Substitutions in a minibinder against a Streptomyces SMI1/KNR4 family protein

The starting design is a helical minibinder of 69 residues, modelled against an SMI1/KNR4 family protein from Streptomyces griseoluteus.

Target: MGPPLLEPEIRAFEISHGIELPPQYRSFVAEVGDGPAGPAHGLLPLITPRPEADDGWAVDDEWARDRLPGRLASPFPLTEPAPGRLGAAAGTLTRGTLALADAGCGMYARLVLNGPHAGEIWLLDPDWGGFTPWERDFHSWYTKWLTGVSQPSQG

Starting design: GPSFKEQVLRAALAEDVDRLKELLANAKVVDEQFPPETMIRLKKAKDSGSDEAVRAAIAQIRDDLQAQQ

A model of the two together, with the target as the first chain:
């Protein structure tokens, strides 16, 4: 995992994108770290991407899209789950959320940044499962993610 | 007829790897959601088509059902 971010770095990110990060995630990157060792099994970094070819990690398309101007600050459009294939609608429906982790097979854990679902973690599967609530907050999600990653990956 | 979710549950209870594999290969629409951890296992089984991944999805479904007791 990369080192914890400094307060000015986090604040600059928030100002640049016009957002306030949900407190539990903000505290995590400030106190614990930013991104894990290796891209396949951990959190995506908030600020400091690893060099693309150095360890096999390339800039994640979801990560890069999130940093396009205005996307993170845009209102999150869903009040209800959107099950099923999203296709091109995934680009619109993921506004106001931040990719936290690559769950494999095109799926992502996404952190909702604004609206009545702010702070919740949702499971994104644009090809089949849709975009649906997963956990109520970052702490609950990350605790299960650490435990579940070691057990559910038995295949 | 039975929903996609009902057919998956029946295959999982029967531990019918071939039937679940067929259901996943033909699934175009998810009409009812499983828990997120189960959806991840089903999607990995669908994408890989491997018996190992399908058995992992079956095991997760059976665990989910036991946890509801």

The binder's third helix lies across target C105, M107, L123, D125 and W134. Residues from that helix, the loop before it and the first two helices surround target W128. All structures here are predicted, and every effect on binding is judged from those models rather than measured. Substitutions always refer to the binder, and the template is the best design so far.

Q: R41I/K44I changes the third helix, where R41 grazes target Q151, P152 and Q154, and K44 rests on target C105. Which is predicted to bind more tightly, mutant or template?

A: The template, by far. The mutant has no reliable placement on the target. Short, branched isoleucines may lack the reach and polarity these sites need, though either substitution could be responsible.

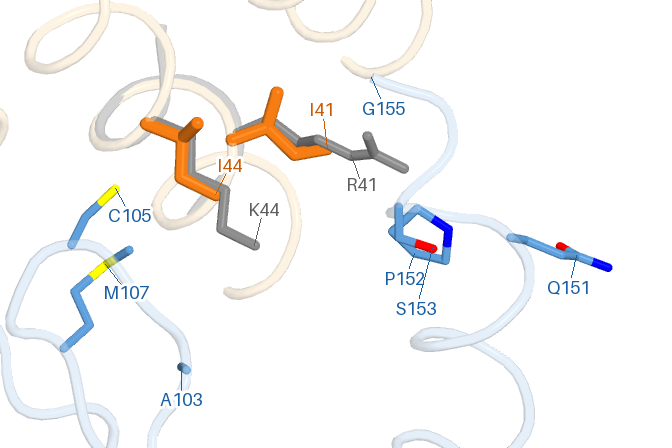
R41I/K44I near target C105, Q151 and P152, with old side chains gray, new ones orange and target residues blue. The close-ups each come from a single predicted structure, whose polar contacts are dashed; the text follows the consensus of the predictions, so the two can differ.

Q: In I40D/R41N, the original I40 packs against target M107, L123 and W134, while R41 skims the target's tail. Would you keep this mutant or drop it?

A: Drop it; predicted binding suffers badly, and no dependable complex emerges. Burying aspartate's charge in a hydrophobic patch is a likely cost, although R41N may contribute.

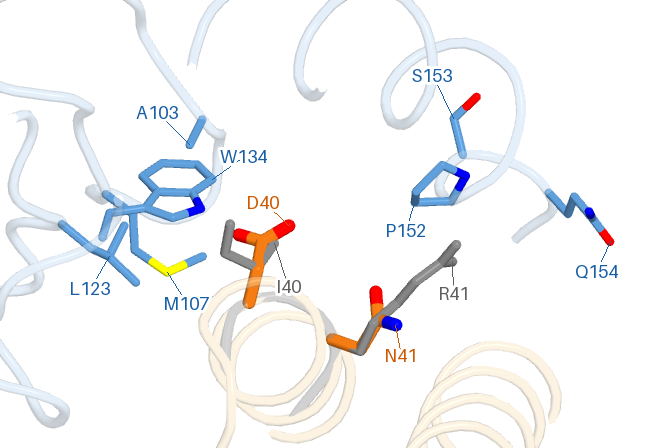
I40D/R41N near target M107, L123, W134 and P152.

Q: V30Y/Q33H/K46M replaces V30 and K46, both against target W128, and Q33, which touches target P83 and T132 and hydrogen-bonds to the G129 backbone. Does it compromise predicted binding?

A: Yes, severely. The binder's position becomes uncertain. Tyrosine might crowd the space around W128, but the substitutions cannot be judged separately.

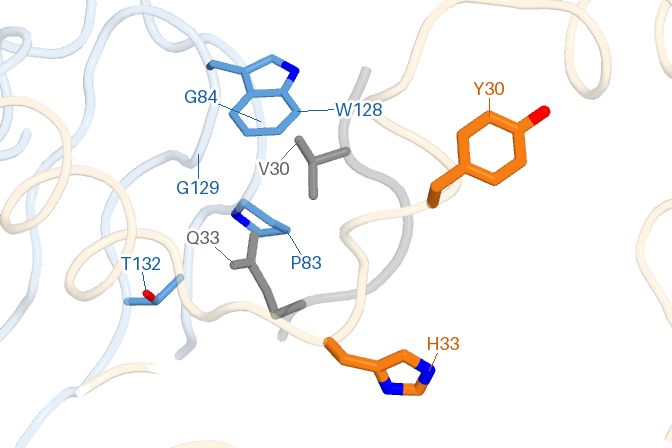
V30Y and Q33H with target P83, W128, G129 and T132.

Q: F4L/K43F alters two neighbors of target W128. K43, in the third helix, also lies against target M107, hydrogen-bonds to the C105 backbone and forms a salt bridge with D125. Is mutant or template expected to bind better?

A: The template, by a wide margin; the mutant docks unconvincingly. Phenylalanine can supply neither of lysine's polar interactions, a plausible cause alongside the smaller side chain at position 4.

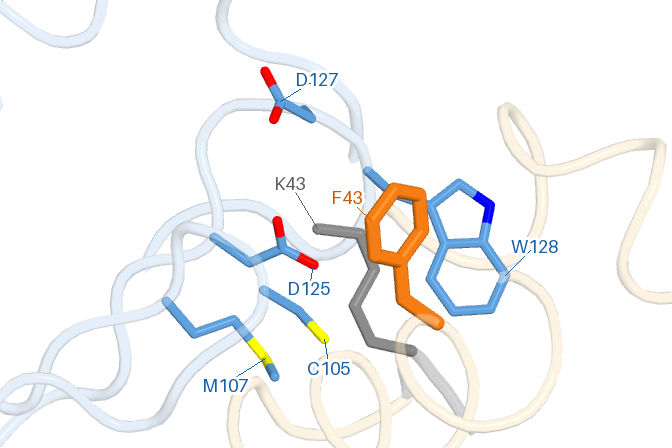
K43F with target C105, M107, D125 and W128.

Q: P36I/I40Y/K44F changes the third helix, where P36 meets target W134, I40 meets M107, L123 and W134, and K44 meets C105. Keep it or drop it?

A: Drop it; modelled binding falls sharply, with no trustworthy pose. The larger side chains may overfill a face that already fits closely.

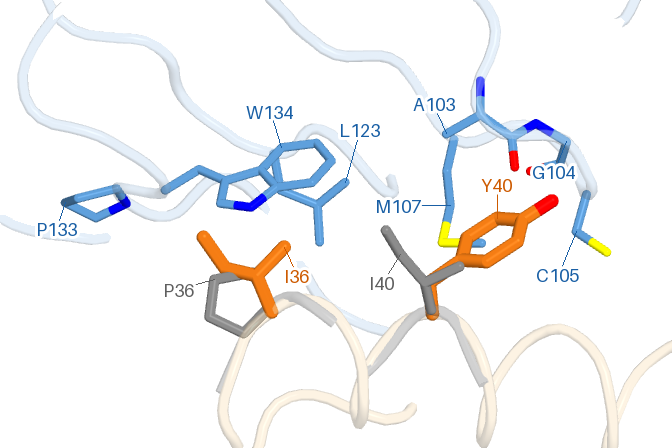
P36I and I40Y with target M107, L123 and W134.

Q: D47G/E52Q replaces third-helix D47, against target C105, and fourth-helix E52, which brushes target Q154 and G155. Does predicted binding suffer?

A: Yes, plainly. Neither new residue holds a steady contact, and binder Q33 loses its hydrogen bond to target G129. Glycine removes the side chain beside C105 and may loosen the helix, though E52Q could share the blame.

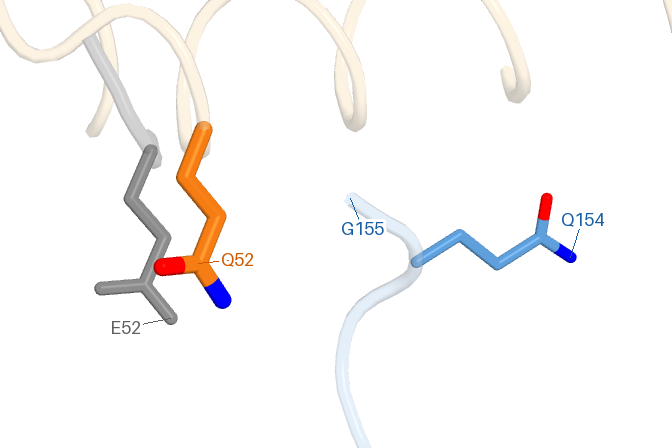
E52Q with target Q154 and G155.

Q: K28E reverses the charge of a loop residue that only grazes target W128. Which should bind more tightly in the models, mutant or template?

A: The mutant, clearly, so it becomes the template. E28 still only grazes W128, leaving the gain unexplained by contacts. A more favorable charge near target R85 is one possibility.

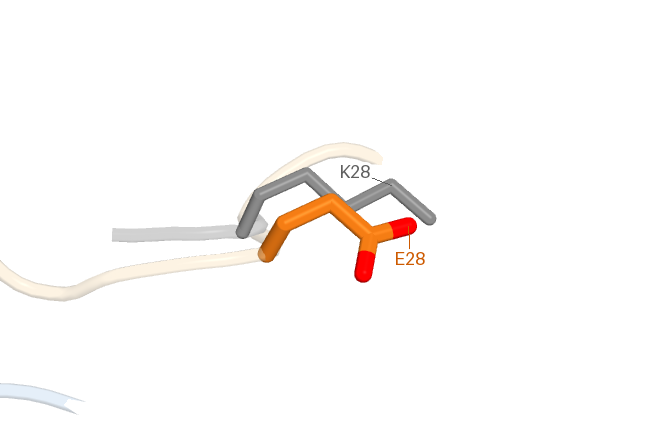
K28E, with no target residue close enough to be drawn.

Q: V29M/D47E lengthens loop residue V29, which lightly touches target W128, and D47, now in only faint contact with target C105. Would you keep it?

A: Keep it; predicted binding improves, and both substitutions enter the template. M29 packs against target G84, R85 and W128, and E47 settles on C105. Binder V30 gains backbone hydrogen bonds to target G84 and W128, and binder P36 reaches target L123. Meanwhile binder F4 leaves W128, and binder Q33 leaves target P83 and T132. Extra reach at either substituted position may explain the net gain.

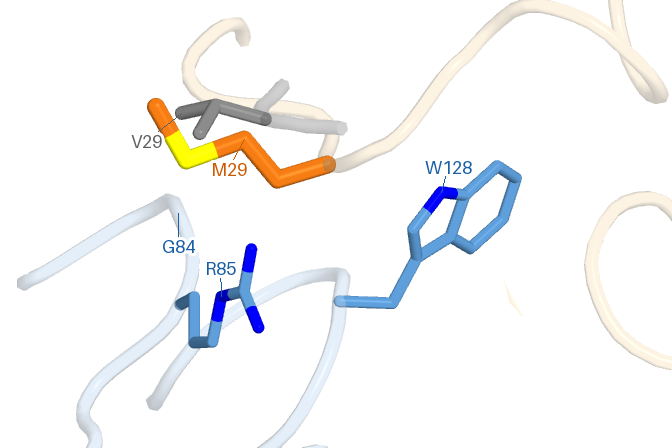
V29M with target G84, R85 and W128.

Q: Q33I/K43E replaces Q33, now against target P81, and K43, which retains its earlier contacts and now forms salt bridges with both target D125 and D127. Is predicted binding compromised?

A: Yes, heavily, and no credible pose remains. Glutamate facing these aspartates would probably turn attraction into repulsion, although Q33I is not tested alone.

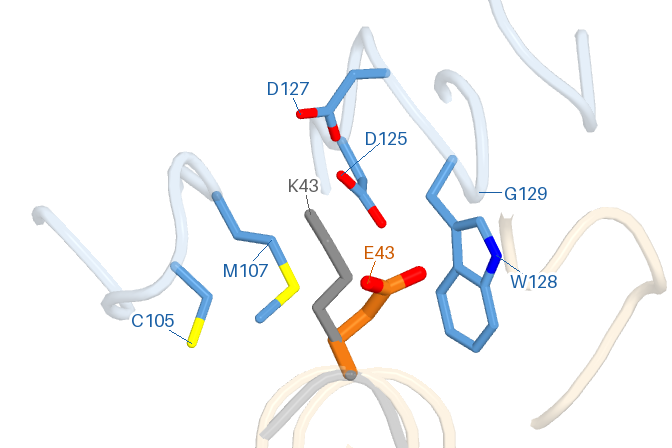
K43E with target C105, D125, D127 and W128.

Q: E15D/V30P/Q33L changes three loop residues. E15 has no lasting target contact, V30 packs against target W128 and makes backbone hydrogen bonds with it and G84, and Q33 touches target P81. Do the predictions favor mutant or template?

A: The template, strongly; the mutant cannot be placed with confidence. Proline lacks an amide hydrogen and restricts the backbone, which may not suit this version of the loop. An indirect effect of E15D is also possible.

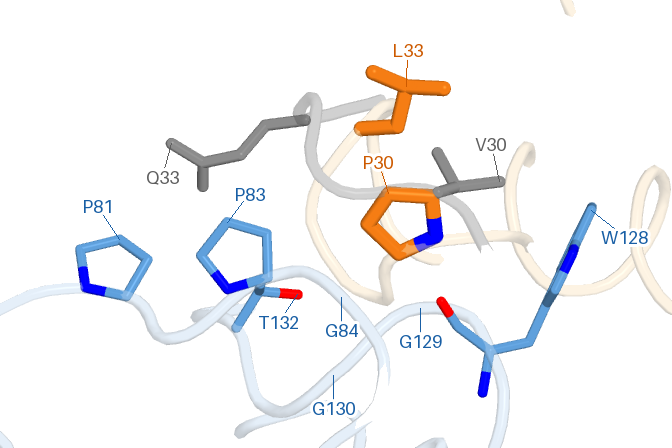
V30P and Q33L with target P81, P83, G84 and W128.

Q: L24F/E28V/Q33F replaces second-helix L24, against target W128, along with E28, which brushes target R85, D127 and W128, and Q33, against target P81. Keep or drop?

A: Drop it; predicted binding is much poorer, and the binder adopts a different pose. F24 only skims target M107 and W128, V28 lands on W134, and F33 finds no steady partner. The added rings may not fit the original arrangement.

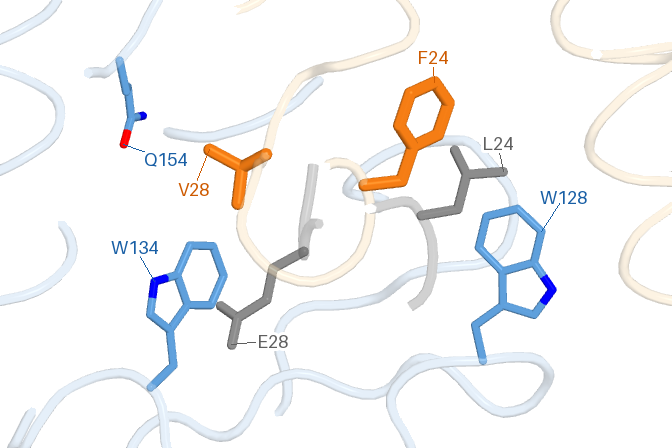
L24F and E28V with target W128, W134 and Q154.

Q: M29G/V30P/Q33L remodels the loop. M29 lies against target G84, R85 and W128, V30 hydrogen-bonds through its backbone to G84 and W128, and Q33 touches P81. Does this compromise predicted binding?

A: No, it is a clear improvement and becomes the template. G29 only brushes G84 and W128. P30 keeps the G84 backbone bond and packs against target W128 and G129, while L33 covers target P81, P83 and T132. Binder N26 replaces A27 as a backbone hydrogen-bond partner of W128, binder E28 bonds backbone to backbone with target R85, and binder F4 returns to W128. The binder's P36 loses target L123, and its K43 loses target D127.

V30P/Q33L fared badly with M29 and E15D, so glycine may give the loop room to accommodate proline. The absence of E15D could also matter.

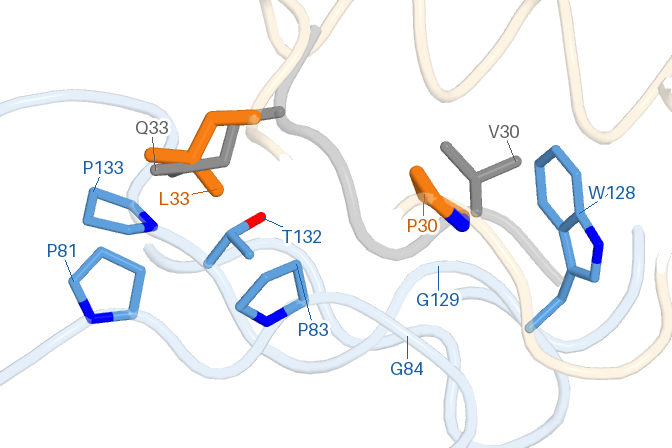
V30P and Q33L with target P81, P83, G84, W128 and T132.

Q: P36S/K46V/E47L changes third-helix residues that rest on target W134, W128 and C105, respectively. Which is expected to bind more tightly, mutant or template?

A: The template, by a long way, with the mutant's docking left uncertain. Serine and valine may cover the tryptophans less well, but no single cause stands out.

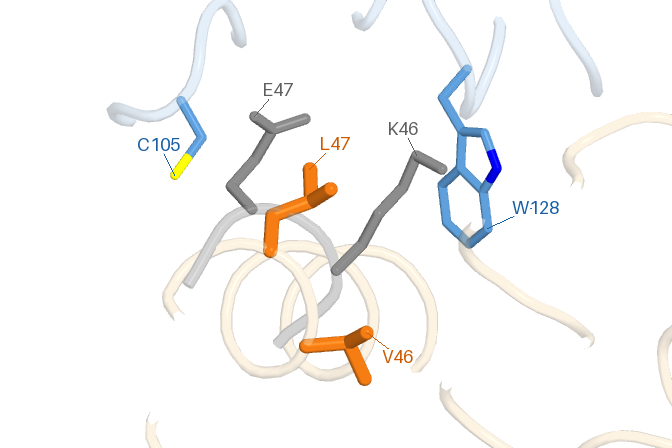
K46V and E47L with target W128 and C105.

Q: D31L/K43Y replaces loop residue D31, in glancing contact with target P83, and K43, which bonds to target C105 and D125 and lies against M107 and W128. Would you keep it?

A: Drop it; predicted binding deteriorates greatly, leaving no reliable complex. Like phenylalanine and glutamate, tyrosine removes the positive charge beside D125. That suggests a shared cause, though each mutant carries another substitution.

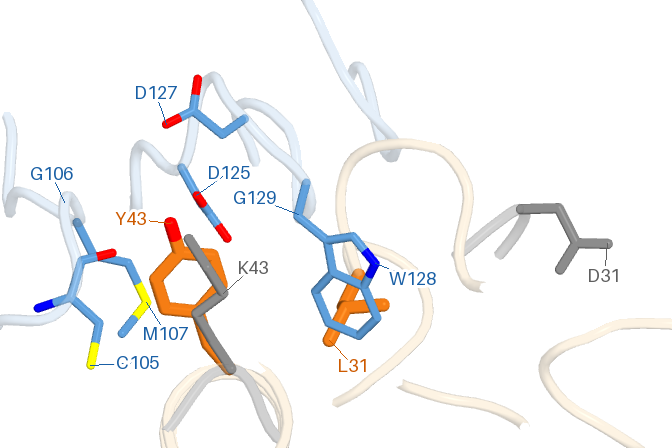
K43Y and D31L, shown with target C105, M107, D125 and W128.

Q: G29I adds a side chain where glycine lightly touches target G84 and W128. Does it compromise modelled binding?

A: Yes, drastically; this substitution alone leaves no convincing pose. Valine and methionine were accommodated here alongside V30, so the loop containing P30 and L33 probably depends on glycine's small size or backbone freedom.

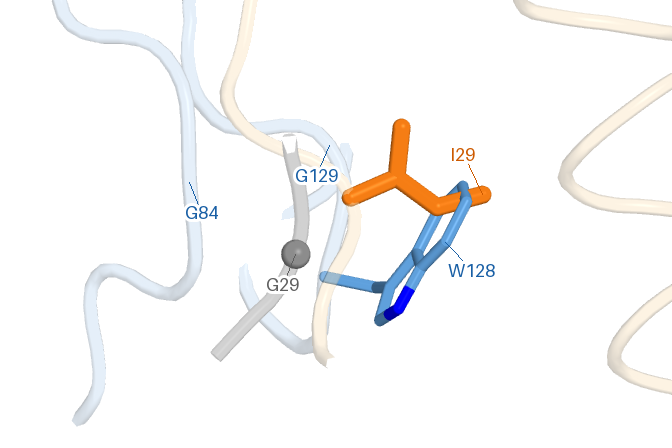
G29I with target G84, W128 and G129.

Q: P30A/L33D replaces P30, which bonds to the target G84 backbone and packs against W128 and G129, and L33, which covers target P81, P83 and T132. Is mutant or template predicted to bind better?

A: The template, by far. A30 packs against W128 and bonds to its backbone instead of G84's, while D33 has no stable contact. Binder A27 regains W128, but binder N26 and E28 lose their backbone bonds to the target. Aspartate probably suits the proline-rich patch poorly, and alanine may let the loop shift.

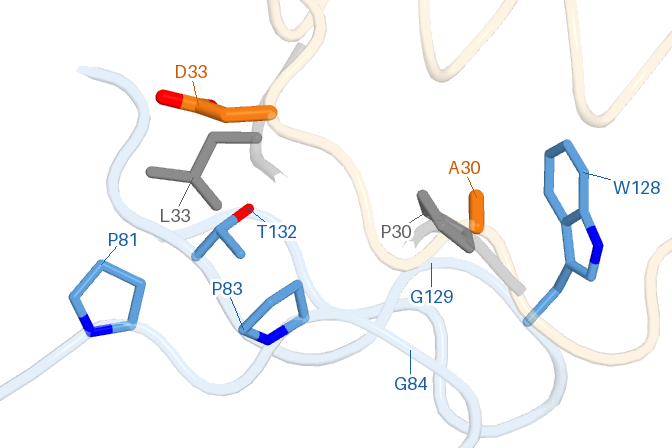
P30A/L33D with target P81, P83, G84, W128 and T132.

The best design overall is the M29G/V30P/Q33L mutant, which differs from the start by K28E/V29G/V30P/Q33L/D47E. It is predicted to bind far better than the start, and its interface is modelled with confidence.

Final design: GPSFKEQVLRAALAEDVDRLKELLANAEGPDELFPPETMIRLKKAKESGSDEAVRAAIAQIRDDLQAQQ

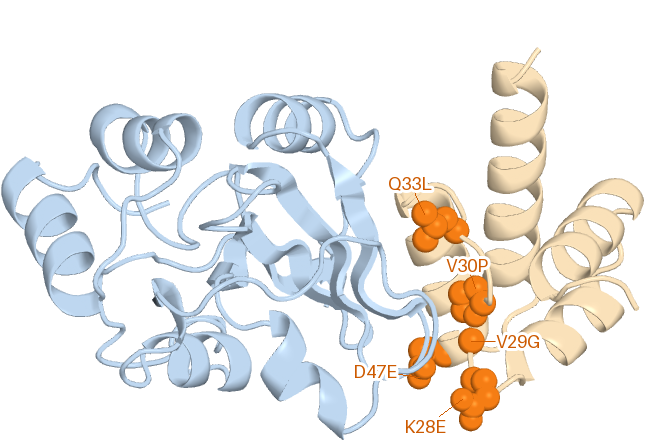
The whole final complex, with the target pale blue, the binder pale orange and side chains that differ from the start as orange spheres.

The predictions favor a binder that encloses target W128 with hydrophobic side chains (F4, L24, P30, M39, L42) and the long stems of K43 and K46. On the third helix, they favor compact nonpolar P36 and I40 against target W134, with I40 also covering M107 and L123. Position 43 appears to need a long, positively charged side chain for target D125 and the C105 backbone, with K44 and E47 also resting on C105.

In the loop, the models prefer glutamate at 28 and the combination of G29, P30 and L33, which pairs the binder's backbone with target G84 and R85 and puts leucine on P81, P83 and T132. They argue against aspartate at 33 or 40, tyrosine at 40, aromatic or acidic residues at 43, glycine at 47, and isoleucine at 29 in this loop. Only the last of these warnings rests on a substitution tested alone.